Mutating an antibody against a ComEA family protein

The target is a ComEA family DNA-binding protein from Chromohalobacter, or possibly one domain of it. The binder is an antibody Fv, whose heavy and light chains are numbered sequentially rather than by an antibody scheme.

Target sequence: MSVVESTGSKSAGSECVNINKATLKRLDELPHIGPARAEAVINARPYQGVEGLTRVSGIGPSRLEDIKASGMVCSL

Starting design: VH: EVQLVESGPALVKPTQTLTLTCSFSGFSMNSPRTLVSWIRQPPGKALEWLALINLGEKPDYITYSSSLKTRLTISKDTSKSQVVLTMTNMDPVDTATYYCARTTVGKSIRDYYFDLWGRGTLVTVSS VL: QPVLTQPPSASGTPGQRVTISCSGSSSNIGSNGVSWYQQVPGTAPKLLIYGNSNRPSGVPDRFSGSKSATSASLAISGLQSEDEADYYCAARAGSGSNPLVFGGGTKLTVL

Predicted starting complex, target first:
Amino acid sequence: MSVVESTGSKSAGSECVNINKATLKRLDELPHIGPARAEAVINARPYQGVEGLTRVSGIGPSRLEDIKASGMVCSL
Amino acid sequence: EVQLVESGPALVKPTQTLTLTCSFSGFSMNSPRTLVSWIRQPPGKALEWLALINLGEKPDYITYSSSLKTRLTISKDTSKSQVVLTMTNMDPVDTATYYCARTTVGKSIRDYYFDLWGRGTLVTVSS
Amino acid sequence: QPVLTQPPSASGTPGQRVTISCSGSSSNIGSNGVSWYQQVPGTAPKLLIYGNSNRPSGVPDRFSGSKSATSASLAISGLQSEDEADYYCAARAGSGSNPLVFGGGTKLTVL
Repeated sequence: MSVVESTGSKSAGSECVNINKATLKRLDELPHIGPARAEAVINARPYQGVEGLTRVSGIGPSRLEDIKASGMVCSL
Repeated sequence: EVQLVESGPALVKPTQTLTLTCSFSGFSMNSPRTLVSWIRQPPGKALEWLALINLGEKPDYITYSSSLKTRLTISKDTSKSQVVLTMTNMDPVDTATYYCARTTVGKSIRDYYFDLWGRGTLVTVSS
Repeated sequence: QPVLTQPPSASGTPGQRVTISCSGSSSNIGSNGVSWYQQVPGTAPKLLIYGNSNRPSGVPDRFSGSKSATSASLAISGLQSEDEADYYCAARAGSGSNPLVFGGGTKLTVL
């Protein structure tokens, strides 16, 4: 189990979230993704597209739609 | 100041295509969890949601009212901070005030909510 | 019939508490967040409540929202004359339809 440490106050809105590389804190900012689910996202890497997030428990088609609608996730 | 402003024709003849533009300022195209919706309201009647498009990076996320989707097209121009709605084959029953609204995706609760509205533009469809 | 049903009218006197209902189903209101909008005649709607019970900045705390498995309620305490307006609920629609639907609206009269 690894801990990713965030330094200082960074602007969160300037870059899209790369679901294959983003920190746990960045993933936690996505709709319907809290700390536990962000850890599960990391554990299920790699992803070939945002659709792969449905492998994570609690992310079904409805919550995936909200994640897509957020405009926060990078194209892969 | 943060705002949205609708523009387009006040008068459209039956069968014509309506094009409406939503110009917005004071918030970023990369604002997280942010979209723009179009909503209409016939005189004296209820609000009706029409379409939405996300403001973030590609790919575009677009959804239309199921009953009207064959007549609607929504697009965005990030360089102009604009969202455009096109509605084909206008009919007198489409006479309404058309609003654009900033739409936010809920973080923990599954909702879309309209936290900022334009003043609306009345479109009359008459021969 | 609209997917979300509101009484067409409601009334109260200054100082009273009034509630406006929004009846739906487990697939819309039960599974999704509810928002409420105030529309003063001749003006655009304004957000009052989102996520069932949250007030945006600038909305007085006398406005509150709640929901159950199939319905939502907007409560206005300490009713004031400027609260005379139309009120709309909204929620994500159930499966296979529009992502959003509005209730039919309630005209609130302050006597």

The site on the target takes in a helical face from Ser62 to Ser70, a turn around Pro31 and His32, and the tail leading to Ser75. All structures and binding effects here are model predictions, so experiments might show something different. Each round mutates the best design so far, called the reference, and is judged against it.

1. Q: Does heavy p.Pro59Leu / light p.Gly94Ser make this a weaker binder? A: Not weaker, just equivalent in the prediction. Heavy Pro59, in CDR-H2, only grazes target Ser75, while leucine rests against target Val50 and Lys68. Light position 94 makes no lasting contact either way. Elsewhere, heavy Tyr112 trades packing on target Ala69 for a hydrogen bond to Asp66. The new contacts bring no net gain, and the starting design remains the reference.

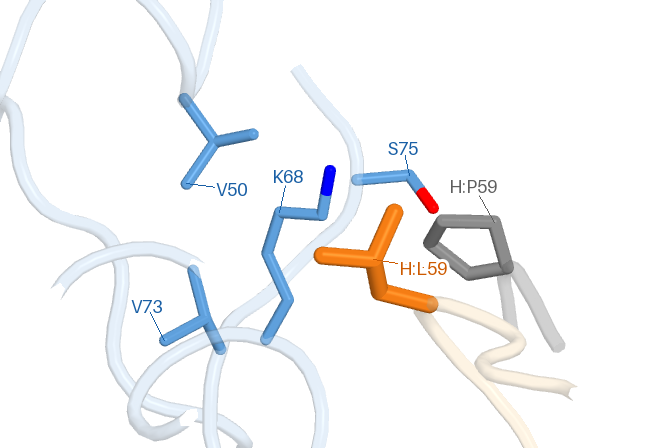
Heavy p.Pro59Leu near target Val50, Lys68 and Ser75, with the old binder laid onto the new pose, the old side chain gray, the new one orange and target residues blue. In every panel, a dashed line is a polar contact in that particular model; only those that persist from model to model count as bonds in the text.

2. Q: Would heavy p.Arg33Leu / p.Arg110Leu strengthen the grip on the target? A: No, the predicted grip weakens greatly. Heavy Arg33, in CDR-H1, lies against target Pro31 and Ser70, and heavy Arg110, in CDR-H3, forms a salt bridge with target Asp66. The variant has no reliable placement. Leucine cannot make that bridge, though either mutation could be responsible.

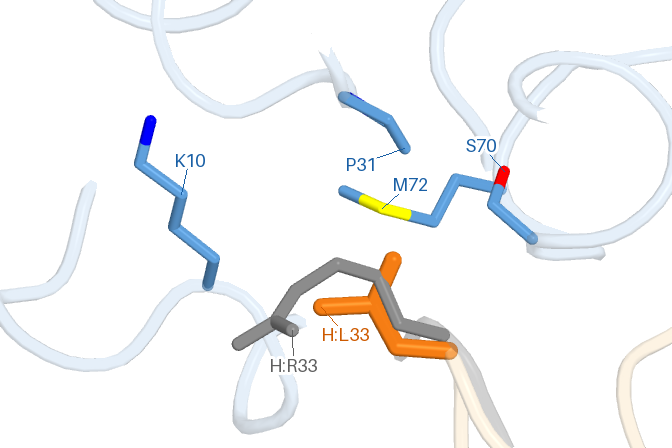
Heavy p.Arg33Leu with target Pro31, Ser70 and Met72.

3. Q: Does heavy p.Gly106Met bind more tightly or more loosely than the reference? A: Far more loosely, by prediction. Heavy Gly106, in CDR-H3, only brushes target Pro31 and His32, yet with methionine no convincing complex emerges. Contacts alone do not explain this; the loop may need a backbone shape that glycine adopts easily.

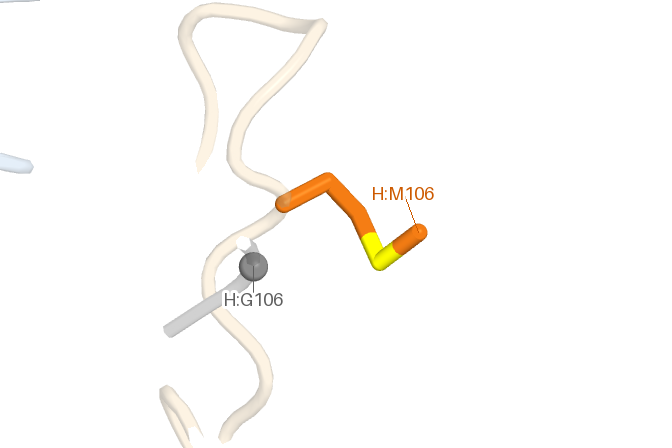
Heavy p.Gly106Met, with no target residue near enough to draw.

4. Q: How should heavy p.Asn30Lys / p.Leu35Tyr be ranked for binding? A: Far below the reference, as modelled. Both positions are in CDR-H1, where Asn30 skims target Gly13 and Ser14, and Leu35 skims target Ala69. Both replacements are larger, and the binder's position becomes uncertain. Crowding is plausible, but we cannot assign it to one mutation.

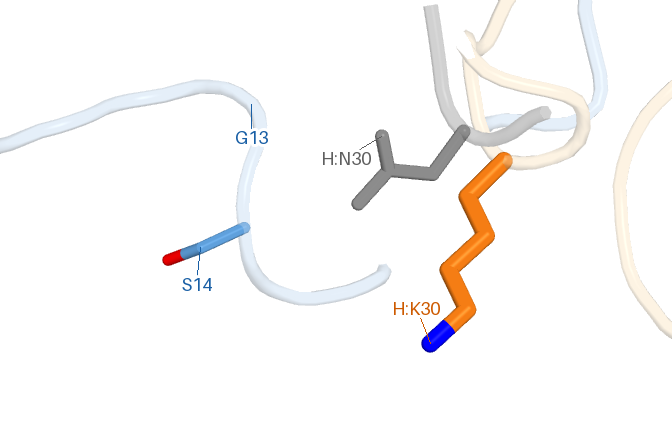
Heavy p.Asn30Lys, laid onto the earlier pose, beside target Gly13 and Ser14.

5. Q: Is heavy p.Leu35Phe / p.Tyr112Thr expected to increase affinity? A: No; a large decrease is expected. Heavy Leu35 and heavy Tyr112, in CDR-H3, both meet target Ala69, and the variant finds no dependable fit. Adding a ring at one position and removing one at the other may spoil the surface around that small alanine.

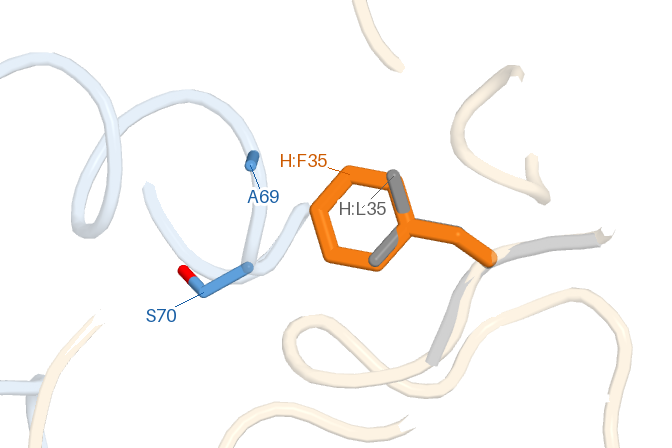
Heavy p.Leu35Phe, laid onto the earlier pose, near target Ala69 and Ser70.

6. Q: Does heavy p.Arg33Glu weaken the binder? A: Yes, it is predicted to be much weaker. Besides packing, heavy Arg33 makes a backbone-to-backbone hydrogen bond with target Ser70. Glutamate could in principle keep that bond, yet no trustworthy arrangement appears. The side chain therefore seems to matter, perhaps through its length or its positive charge near an acidic helix.

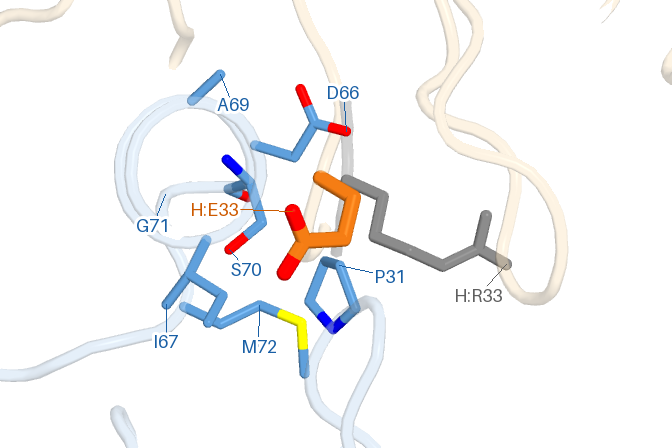
Heavy p.Arg33Glu, laid onto the earlier pose, among target Pro31, Asp66, Ser70 and Met72.

7. Q: Would heavy p.Leu35Arg tighten the hold? A: No, the computed hold is far weaker. Heavy Leu35 hardly reaches target Ala69, but replacing it alone leaves the complex unresolved. Together with the tyrosine and phenylalanine variants, this suggests a tight space suited to a modest nonpolar side chain.

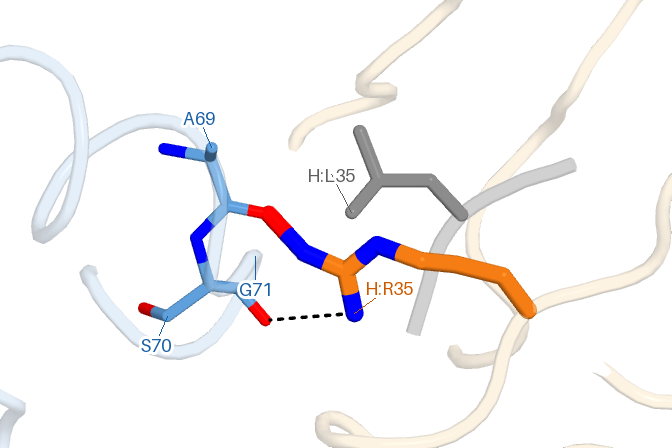
Heavy p.Leu35Arg near target Ala69, Ser70 and Gly71.

8. Q: Is binding tighter or looser with heavy p.Tyr61Trp / p.Gly106Val? A: Much looser, according to the prediction. Heavy Tyr61, in CDR-H2, hydrogen-bonds to target Glu65 and lies across Lys68 and Ala69. The variant cannot be placed with confidence. Tryptophan lacks the hydroxyl, but round 3 suggests that losing heavy Gly106 could be enough.

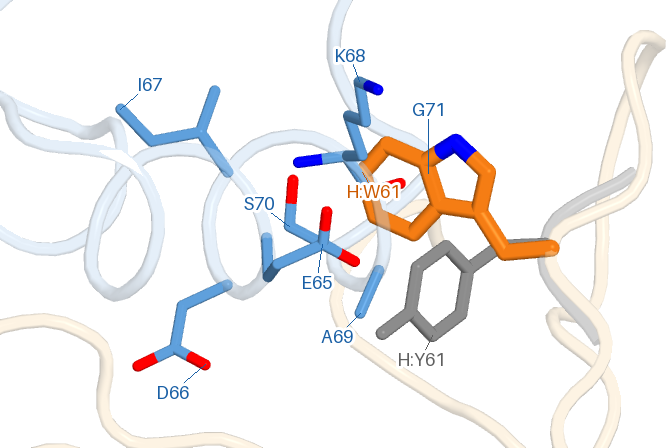
Heavy p.Tyr61Trp, laid onto the earlier pose, beside target Glu65, Lys68 and Ala69.

9. Q: Where does heavy p.Asn30Ser rank? A: Level with the reference in predicted binding, so it is not kept. The faint touch of heavy Asn30 on target Gly13 and Ser14 disappears with serine. That contact apparently contributes little, although lysine might still behave differently here.

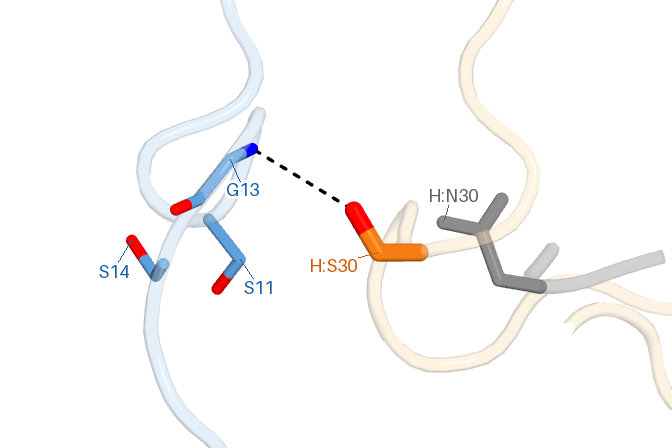
Heavy p.Asn30Ser near target Ser11, Gly13 and Ser14.

10. Q: Should we expect higher affinity from heavy p.Tyr61Leu / p.Val105Met? A: No; a steep drop is expected. Heavy Val105, in CDR-H3, sits against target Asp66 and Ala69, and the variant has no settled binding position. Methionine may be too long there, while leucine gives up heavy Tyr61's hydrogen bond. Their effects cannot be separated.

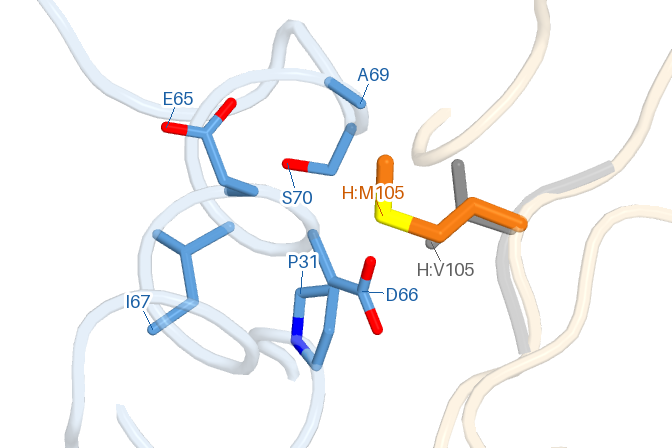
Heavy p.Val105Met, laid onto the earlier pose, near target Pro31, Asp66 and Ala69.

11. Q: Is the binder weaker with heavy p.Arg110Asp? A: Yes, far weaker in the model. Heavy Arg110 rests on target Ser62 and pairs with Asp66, whereas the aspartate variant yields no credible complex. Acid facing acid probably repels, and both this mutation and the earlier leucine remove a long, positive partner for the helix.

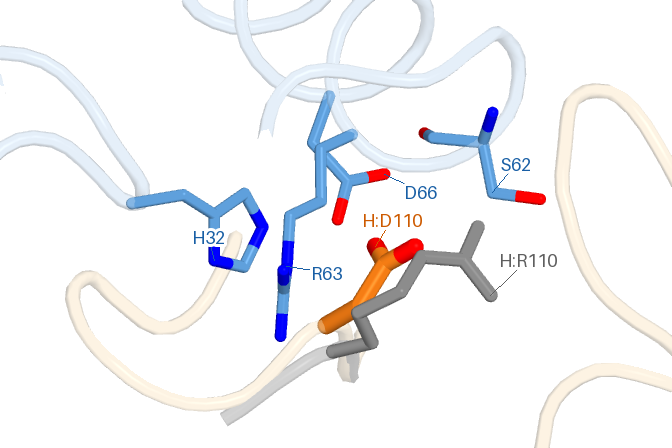
Heavy p.Arg110Asp, laid onto the earlier pose, near target Ser62, Arg63 and Asp66.

12. Q: Would heavy p.Ser31Gln / p.Lys107Ser strengthen the grip? A: No, the predicted grip weakens sharply. Heavy Ser31, in CDR-H1, just brushes target Ser70. Heavy Lys107, in CDR-H3, hydrogen-bonds to the backbone of target Asp28, Leu30 and Ile33, where carbonyl oxygens can cradle its charged tip. The variant's placement is unreliable. Serine's short reach is the likelier cause, though it is not tested alone.

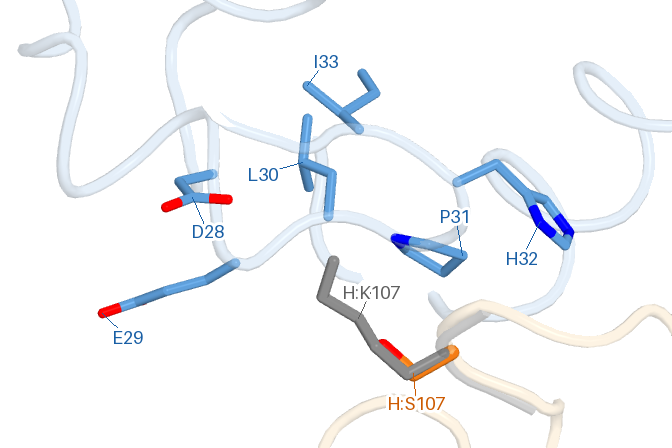
Heavy p.Lys107Ser at the target turn from Asp28 to Ile33.

13. Q: Does heavy p.Leu35Phe / p.Tyr61Gln bind more tightly or more loosely? A: Far more loosely, as computed. Both original residues meet target Ala69, and no secure fit survives their replacement. Glutamine can hydrogen-bond but lacks tyrosine's flat packing surface; phenylalanine may also crowd position 35.

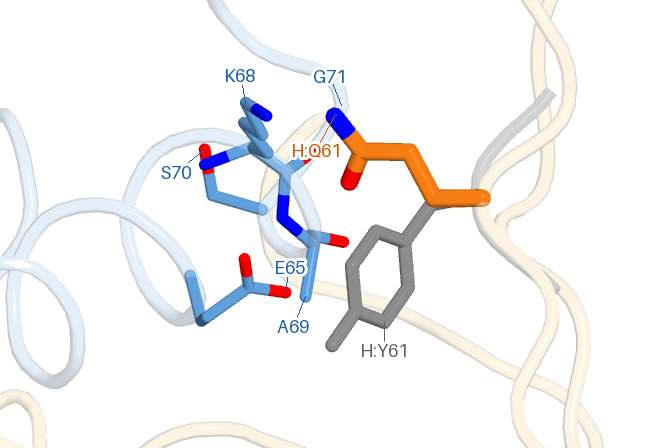
Heavy p.Tyr61Gln, laid onto the earlier pose, near target Glu65, Lys68 and Ala69.

14. Q: How should heavy p.Glu57Ser be ranked? A: Level with the reference, by prediction, and it is not kept. Heavy Glu57, in CDR-H2, has no consistent target contact, and serine merely grazes target Gly71. Removing this peripheral charge seems to do little by itself.

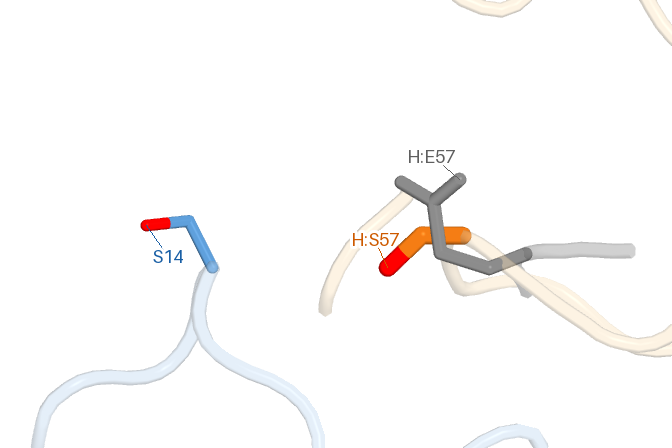
Heavy p.Glu57Ser with target Ser14.

15. Q: Is heavy p.Tyr61Asn / p.Gly106Phe expected to raise affinity? A: No; a large fall is expected. The variant has no well-defined position on the target. Asparagine may fall short of target Glu65, and phenylalanine puts bulk where glycine skims target Pro31 and His32. Either could explain the loss.

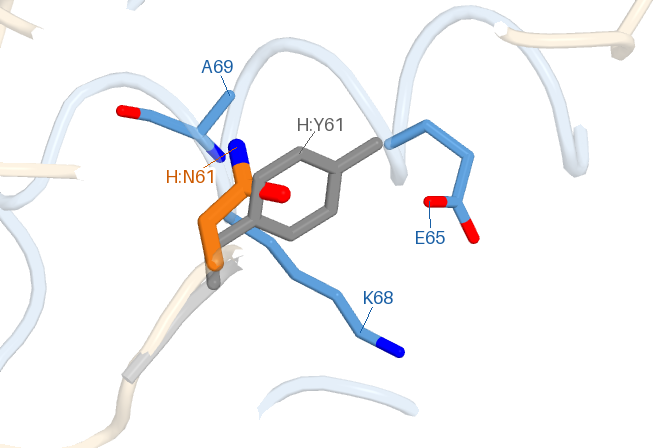
Heavy p.Tyr61Asn, laid onto the earlier pose, beside target Glu65, Lys68 and Ala69.

16. Q: Does heavy p.Lys58Gln / p.Asp111Ser make a weaker binder? A: Not weaker; predicted to be stronger, in fact, and it becomes the reference. In CDR-H2, heavy Lys58 bonds to target Ser75 through its own backbone, while glutamine bonds to the backbone of Ser75 and packs against Gly71. In CDR-H3, heavy Asp111 has no stable contact, while serine lightly touches target Asp66. A closer fit to the tail, less negative charge near the acidic helix, or both may help.

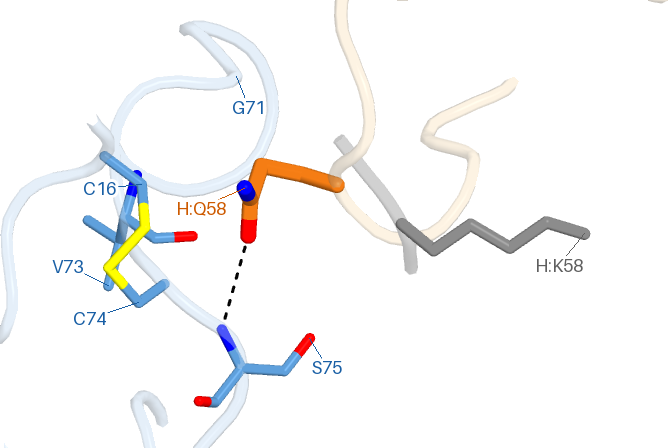
Heavy p.Lys58Gln near target Cys16, Gly71, Cys74 and Ser75.

17. Q: Would heavy p.Tyr112Trp strengthen the grip? A: Yes, it strengthens predicted binding and is carried forward. Tyrosine packs against target Ala69; tryptophan keeps that contact, extends over Glu65 and hydrogen-bonds to Asp66. Heavy Arg110 loses its packing on target His32, but it and light Arg92 gain salt bridges to target Glu65. A broad ring with a hydrogen-bond donor appears to suit this helix, which also fits the earlier loss involving threonine.

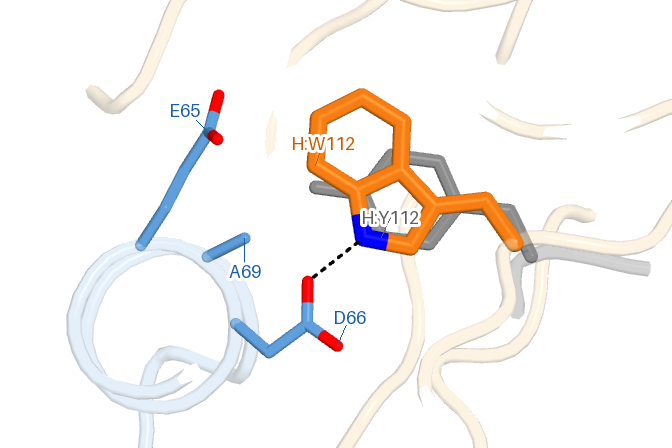
Heavy p.Tyr112Trp with target Glu65, Asp66 and Ala69.

18. Q: Does heavy p.Glu57Ser / p.Pro59Leu bind more tightly or more loosely? A: More tightly than the reference, as modelled, and both mutations are kept. Heavy Ser57 again just grazes target Gly71. Where proline only skims target Ser75, heavy Leu59 nestles against Val50, Val73, Cys74 and Ser75. Heavy Asn54 gains a hydrogen bond to the backbone of target Lys68, and heavy Gln58 now packs against target Cys74. Neither mutation brought a gain in round 1 or 14, so the benefit may depend on their pairing or on the mutations adopted since.

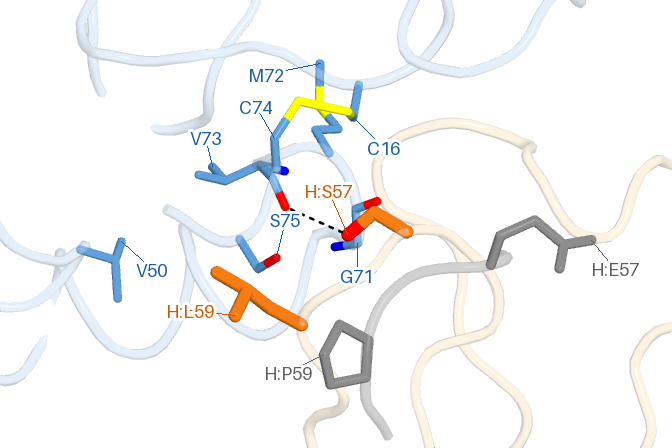
Heavy p.Glu57Ser / p.Pro59Leu near target Val50 and the stretch from Gly71 to Ser75.

The best design overall carries heavy p.Glu57Ser / p.Lys58Gln / p.Pro59Leu / p.Asp111Ser / p.Tyr112Trp. Its predicted binding is far better than at the start, and its interface is modelled with confidence.

Final design: VH: EVQLVESGPALVKPTQTLTLTCSFSGFSMNSPRTLVSWIRQPPGKALEWLALINLGSQLDYITYSSSLKTRLTISKDTSKSQVVLTMTNMDPVDTATYYCARTTVGKSIRSWYFDLWGRGTLVTVSS VL: QPVLTQPPSASGTPGQRVTISCSGSSSNIGSNGVSWYQQVPGTAPKLLIYGNSNRPSGVPDRFSGSKSATSASLAISGLQSEDEADYYCAARAGSGSNPLVFGGGTKLTVL

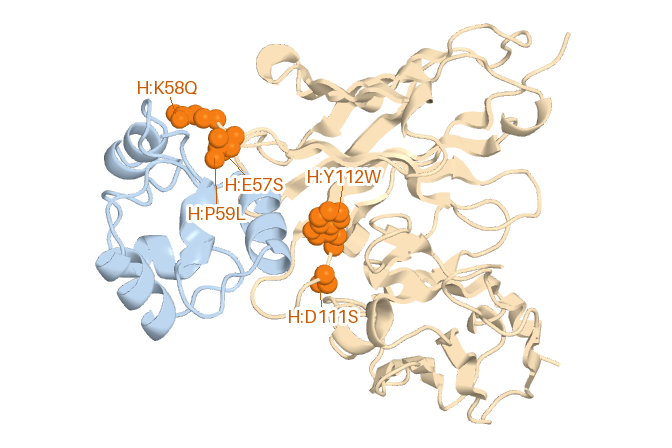
The whole final complex, with the target pale blue, the binder pale orange and side chains that differ from the start as orange spheres.

What does this target want from a binder? At its acidic Glu65 and Asp66, the predictions favor positive partners, heavy Arg110 and light Arg92, alongside hydrogen-bonding aromatics, heavy Trp112 and Tyr61. Around target Ala69 they favor compact nonpolar side chains, heavy Leu35 and Val105. At the target's Pro31 turn they favor heavy Arg33, glycine at heavy 106, and the long, charged reach of heavy Lys107. The evidence for Tyr61, Val105 and Lys107 comes from contacts and paired mutations, and for light Arg92 from contacts alone.

Along the target's tail, the predictions favor neutral, polar heavy Gln58 and hydrophobic heavy Leu59, in combination with small serines at heavy 57 and 111. They disfavor acids at heavy 33 or 110 and added bulk at heavy 35 or 106, where even a residue that scarcely touches the target can be hard to replace.